# Nanobody side chains against a Fur family regulator

The target is a Fur family transcriptional regulator from Mycobacterium interjectum.

Target sequence: MPSVARYAERLRSADLRVTRPRIAVLHSVHLNPHADTETIIEAVRACLPDVSRQAVYDILHALTDVGLLRRVQPPGSVARYETRVGDNHHHMVCRSCGAIADVDCAVGASPCLT

Starting nanobody, numbered sequentially along the chain: QVQLQESGGGLVQAGGSLRLSCAASGSLDFVLRMGWYRQAPGKQRELVAAITDDGNTKYANSVKGRFTISRDNAANTVYLQMNSLKPEDTAVYYCNVEAFPDGDELQDYWGQGTQVTVSS

A model of the two together, with the target as the first chain:
Amino acid sequence: MPSVARYAERLRSADLRVTRPRIAVLHSVHLNPHADTETIIEAVRACLPDVSRQAVYDILHALTDVGLLRRVQPPGSVARYETRVGDNHHHMVCRSCGAIADVDCAVGASPCLT
Amino acid sequence: QVQLQESGGGLVQAGGSLRLSCAASGSLDFVLRMGWYRQAPGKQRELVAAITDDGNTKYANSVKGRFTISRDNAANTVYLQMNSLKPEDTAVYYCNVEAFPDGDELQDYWGQGTQVTVSS
Repeated sequence: MPSVARYAERLRSADLRVTRPRIAVLHSVHLNPHADTETIIEAVRACLPDVSRQAVYDILHALTDVGLLRRVQPPGSVARYETRVGDNHHHMVCRSCGAIADVDCAVGASPCLT
Repeated sequence: QVQLQESGGGLVQAGGSLRLSCAASGSLDFVLRMGWYRQAPGKQRELVAAITDDGNTKYANSVKGRFTISRDNAANTVYLQMNSLKPEDTAVYYCNVEAFPDGDELQDYWGQGTQVTVSS
């Protein structure tokens, strides 16, 4: 389980103030990759009942804008979110499979290394 | 309404030891990170050591192997054991606490500082 300190580090590296709702959204998307907004809202509110739906929408947009989340919306479907899995955008130094801290082997920024 | 109580500074001969303490009290919900920074005259404040709620530690390269940080989560107190002190360690040492108070935003709290002077 990623610790609160790890989520706080991610937020700081993106120049965002660290807040409980932002951590909860990051954690919820981490646990539910490709979740739609309703699933994320339910997960966040299970831990933080006072957080509004609008706050979760705003956080999802903000985290996507700074690159901590990726939003995908197929035509005719709802938006879904995933963490930027790959820190691999930041770890594209590996041309073949070489494990860096949290990367399998990233050469073209793809997690398909194996 | 968060208060930090620092203690343990003073004058010591090179090669000696000191132990700093900092207890956090007040309206705190969750203490994420506790640590120590230091500032010598004419220099910028620099991190010395930090410890997170899960026990992970970070040290400045200049103090690794000589300083040990620890915390007591029940007492919201952080300790810095400083061994093999050098004149270069002379500085004001500041306790830093990152915590969620009653609100949702992580806040930084700073002690008033305690002088550590290492004579040769």

All structures and binding outcomes here are computed, and none is measured.

## CDR1 and CDR2 at the N-terminal helix

The first round makes the replacement L32V in the binder's CDR1, and the design ranks better than the start. Valine covers the same target residues as leucine, V4 and A5. Elsewhere, binder D53 gains a hydrogen bond to the backbone of A5, while binder E105 leaves target T19. The shorter side chain may let the neighboring loop settle against the helix. V32 is carried forward.

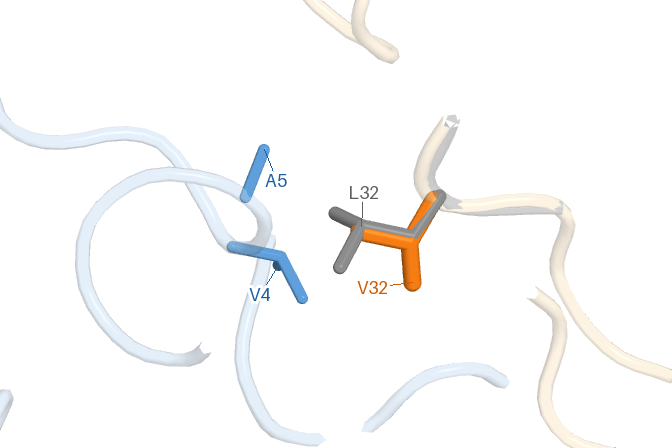
L32V beside target V4 and A5, with the old binder laid onto the new pose, the old side chain gray, the new one orange and target residues blue. Dashes in these pictures mark polar contacts in a single prediction; only those that persist from model to model count as bonds in the text.

Round 2 tries T52I in CDR2, and predicted affinity rises. Both residues rest on target A5, but isoleucine replaces a hydroxyl with hydrocarbon, a plausible match for alanine's methyl group. Next door, binder D53 now lies against target S3 and V4 and hydrogen-bonds to the V4 backbone. I52 joins the running best.

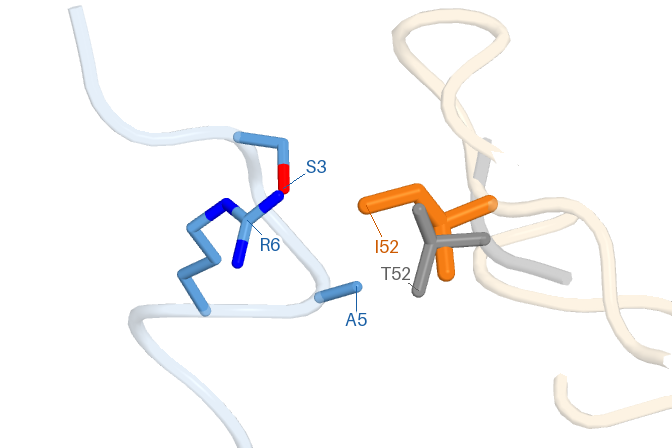
T52I with target S3, A5 and R6.

## The CDR3 loop and the CDR2 contact with A5

With P101H in CDR3, round 3 ranks about level with the running best. The proline's backbone forms a hydrogen bond to target R20, whereas histidine makes no lasting contact. That bond appears dispensable, but the replacement brings no gain and proline stays.

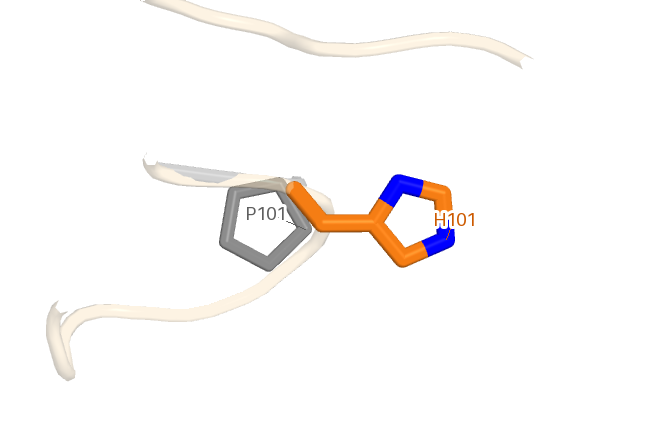
P101H, with no target residue near enough to draw.

Round 4 returns to CDR2 with I52W, which is expected to give a far weaker binder. Tryptophan still touches target A5, but binder D53 loses the contacts with S3 and V4 that it gained in round 2. The large indole probably holds the loop away from the helix, so extra hydrophobic bulk can cost a neighbor its interactions. I52 is retained.

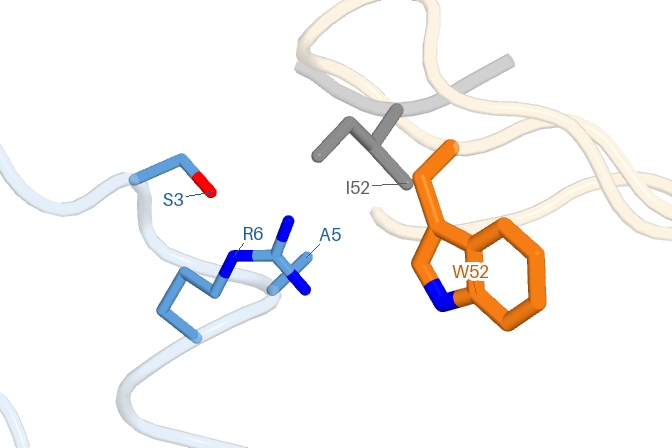
I52W with target S3, A5 and R6.

The CDR3 replacement D104F, in round 5, is predicted to destabilize the complex. Phenylalanine preserves the backbone hydrogen bond with target R20 and the packing against R20 and P21, and it even reaches target V51. However, it cannot form aspartate's salt bridge with R20, and the backbones of binder P101 and G103 also lose their bonds to that arginine. The added nonpolar contact seems a poor trade for this polar network, and D104 stays.

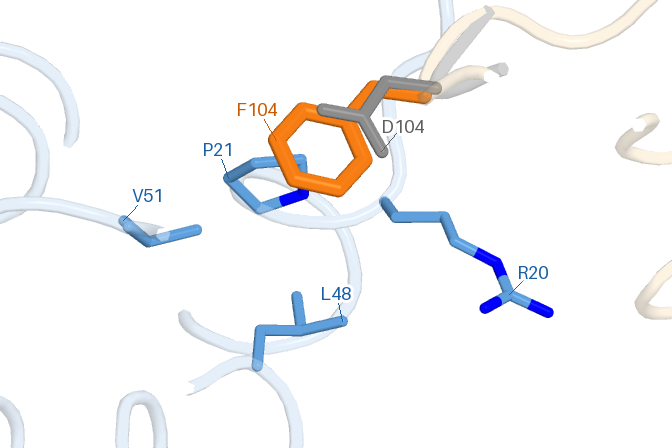
D104F with target R20, P21, L48 and V51.

## Around V4 and the arginines

Round 6 combines F30L+E105R, and the pair ranks worse. In CDR1, F30 touches target V4 and L113, while leucine reaches only V4. In CDR3, E105 forms a salt bridge with target R17, while arginine puts a positive charge beside another. Repulsion is a likely contributor, although the two effects cannot be separated. Neither replacement is kept.

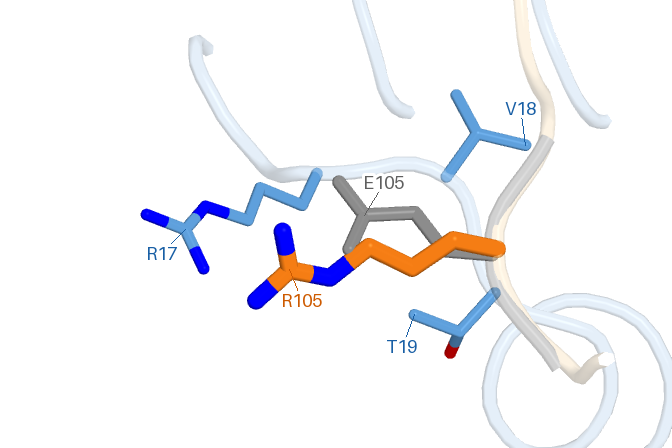
E105R with target R17, V18 and T19.

Predicted affinity hardly moves in round 7, which makes D29S+F30Y in CDR1. Serine offers target R20 a hydrogen bond in place of aspartate's salt bridge and packing. Tyrosine stays on target V4 but misses L113. Binder D53 also loses its packing on S3 and V4 and its bond to the A5 backbone. The contacts do not explain why these losses cost so little. The running best is unchanged.

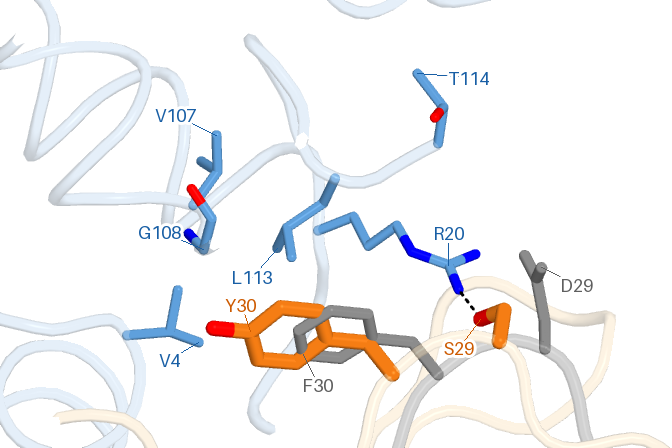
D29S+F30Y with target V4, R20, L113 and T114 among the residues drawn.

In round 8, V32M in CDR1 is expected to hurt. Methionine extends past target V4 and A5 to touch A8, but binder D53 comes away from target S3. Valine has now outranked both leucine and methionine, which suggests that a compact side chain suits this spot better than a long one. V32 remains.

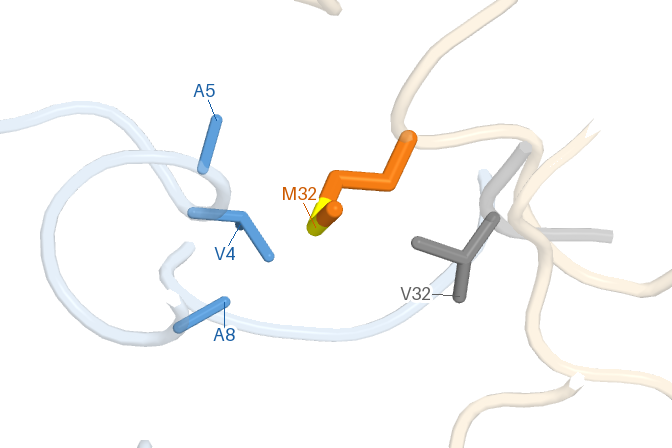
V32M with target V4, A5 and A8.

Round 9 tests F30S alone, and predicted affinity falls. Serine gives up the ring's contacts with target V4 and L113 and only grazes R20. Binder D53 also leaves target S3, and the backbone bonds from binder P101 and G103 to R20 disappear. The ring may both cover a hydrophobic patch and help seat the other loops. F30 is kept.

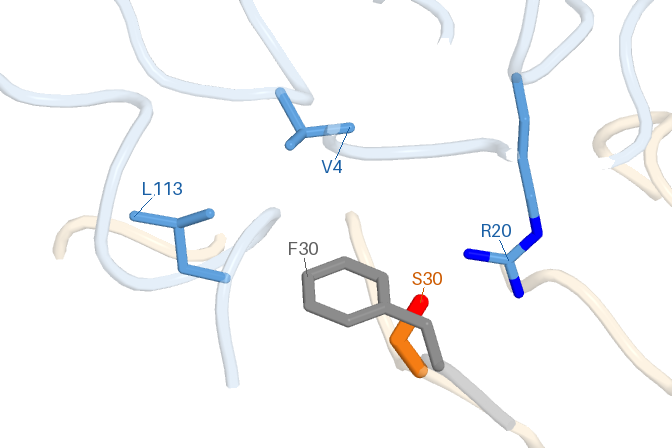
F30S with target V4, R20 and L113.

## The margins of CDR2 and CDR3

Round 10 pairs K58T in CDR2 with P101V in CDR3, and the result is expected to be a stronger binder. Position 58 has no persistent target contact before or after. Valine drops the proline's backbone bond to target R20, and binder D29 stops packing against R20 while keeping its salt bridge. These contacts do not account for the gain, and neither replacement can be credited alone. Both enter the running best.

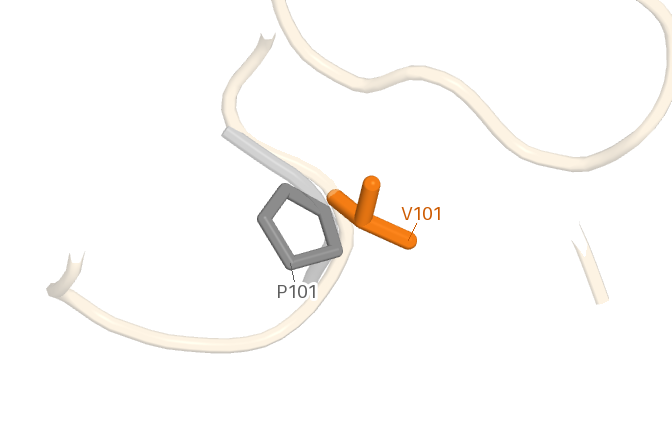
P101V, with no target residue within drawing distance.

N56G in CDR2 leaves the ranking essentially unchanged in round 11. Neither asparagine nor glycine holds a contact with the target, so removing the side chain appears to take nothing from the interface. N56 stays.

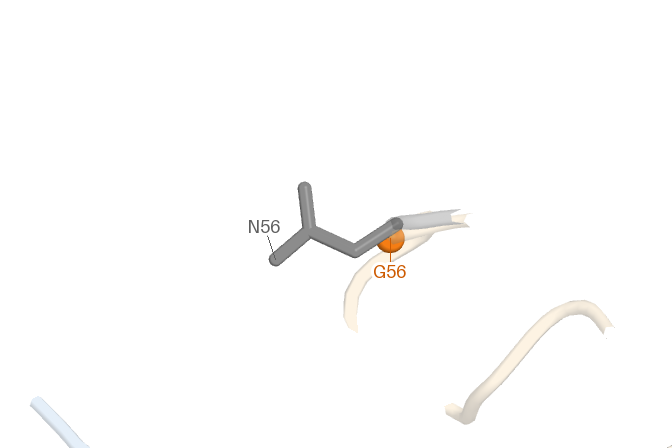
N56G, with no target residue close enough to show.

## CDR1 and CDR3 along the V4 and R20 surfaces

Round 12 makes D29Y+D104G, and predicted affinity drops sharply. Both aspartates, one in CDR1 and one in CDR3, form salt bridges with target R20. Tyrosine substitutes a hydrogen bond and packs against target R20 and T114. Glycine keeps the backbone bond with R20 but loses the packing on R20 and P21, and binder G103 loses its own bond to R20.

Leaving the arginine without either acidic partner is a plausible cause, and glycine may also loosen the loop. Rounds 5 and 7 hint that D104 matters more, but this pair cannot settle that. Both aspartates are retained.

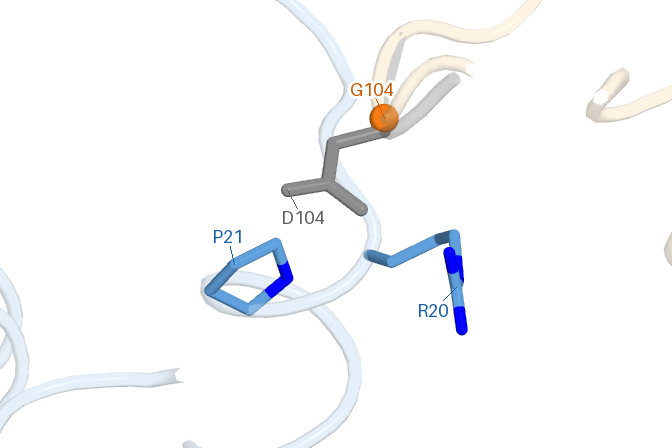
D104G with target R20 and P21.

The CDR1 pair L28I+F30Y, in round 13, ranks about the same as the running best. Position 28 makes no stable target contact with either side chain. F30 now touches only target V4, and tyrosine does likewise, so the interface changes little. Neither replacement is adopted.

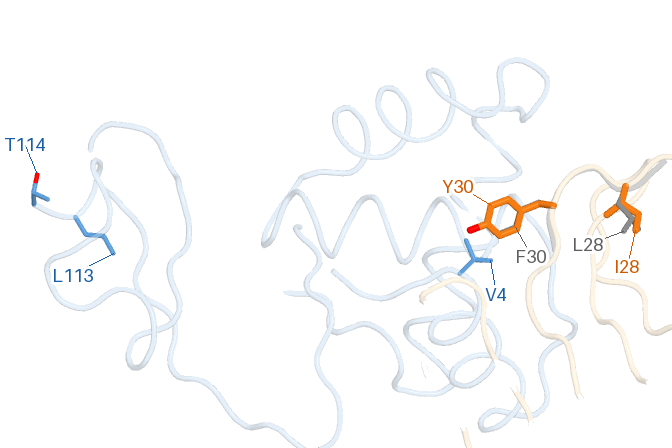
L28I+F30Y with target V4, L113 and T114.

In round 14, V101I+L106F in CDR3 is predicted to destabilize the complex greatly. Position 101 stays clear of the target. L106 lies against target V18 and shares a backbone hydrogen bond with it, whereas phenylalanine touches V18 and R12 but loses that bond. Binder D104 also loses its backbone bond and salt bridge with R20, and binder E105 its salt bridge with R17. The bulkier ring may push this whole stretch out of alignment, though a contribution from V101I cannot be excluded. The pair is discarded.

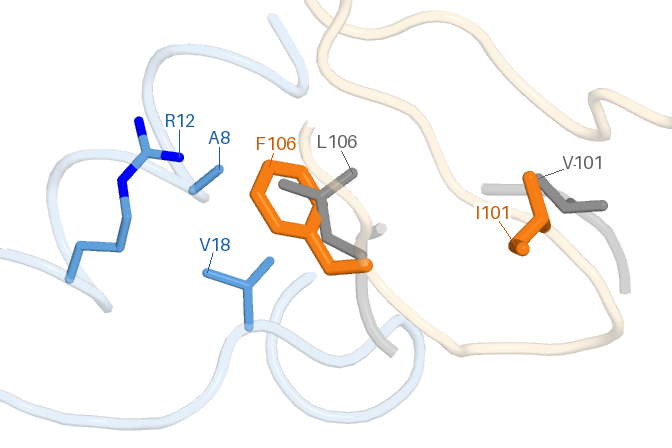
V101I+L106F with target A8, R12 and V18.

Round 15 takes L28I by itself, with no appreciable change in predicted affinity. Neither isomer engages the target in a lasting way, consistent with round 13. L28 stays.

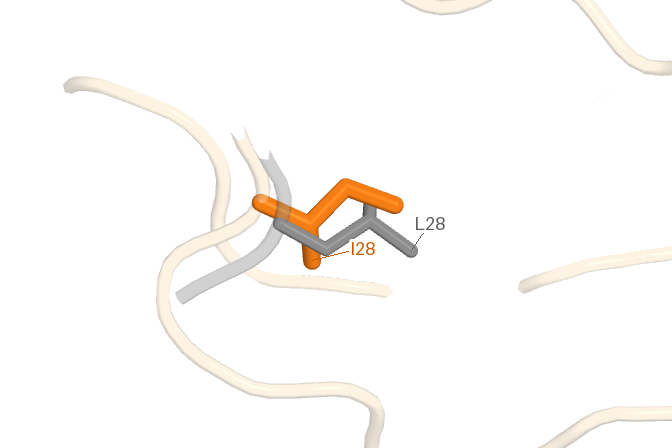
L28I, with no target residue in drawing range.

F30Y alone, in round 16, also ranks about level. Either aromatic ring rests on target V4, and the added hydroxyl gains no contact. Together with the weaker prediction for serine, this suggests that the ring is the useful feature. F30 is retained.

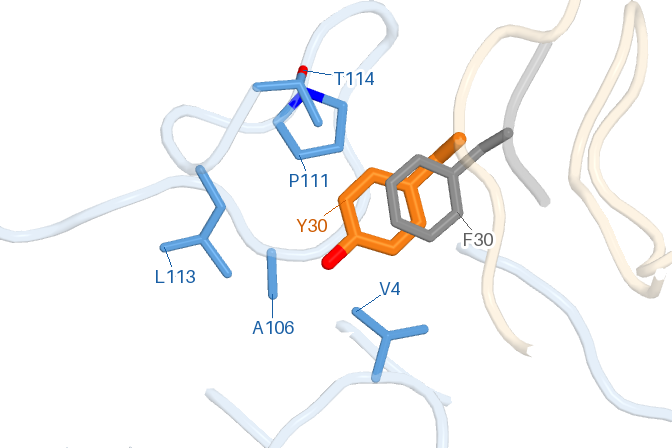
F30Y with target V4, A106, P111, L113 and T114.

## The complex as a whole

The overall best is the design from round 10, carrying L32V+T52I+K58T+P101V. It ranks far better than the start, and its interface is predicted with confidence.

Final sequence: QVQLQESGGGLVQAGGSLRLSCAASGSLDFVVRMGWYRQAPGKQRELVAAIIDDGNTTYANSVKGRFTISRDNAANTVYLQMNSLKPEDTAVYYCNVEAFVDGDELQDYWGQGTQVTVSS

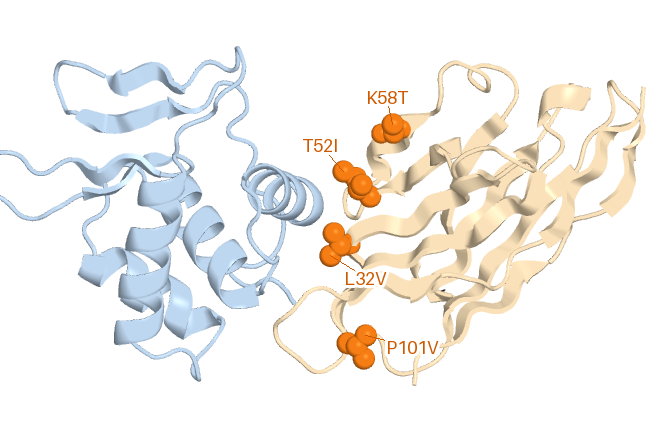
The whole final complex, with the target pale blue, the binder pale orange and the side chains that differ from the start as orange spheres.

At the target's N-terminal helix, the predictions favor nonpolar side chains of the appropriate size: an aromatic ring at binder position 30 against V4, valine at 32 against V4 and A5, and isoleucine at 52 against A5. This arrangement appears to let binder D53 hydrogen-bond to target S3 and the backbone of V4 and A5.

Along the target's stretch from R17 to R20, the predictions favor acidic partners and intact backbone pairing. Binder D104 meets R20, E105 meets R17 and L106 pairs with V18. D29 adds a salt bridge to R20, although serine is tolerated there alongside F30Y. Binder E98 bridges to target R12, and binder F100 lies against target T19, R20 and I23, but neither is varied, so their importance is untested. T58 and V101 are favored as a pair, without a direct contact to explain it.

The predictions argue against longer side chains at 32, tryptophan at 52, serine at 30 and loss of the acid at 104. Less certainly, because these come from paired replacements, they also disfavor a positive charge at 105 and a bulky ring at 106.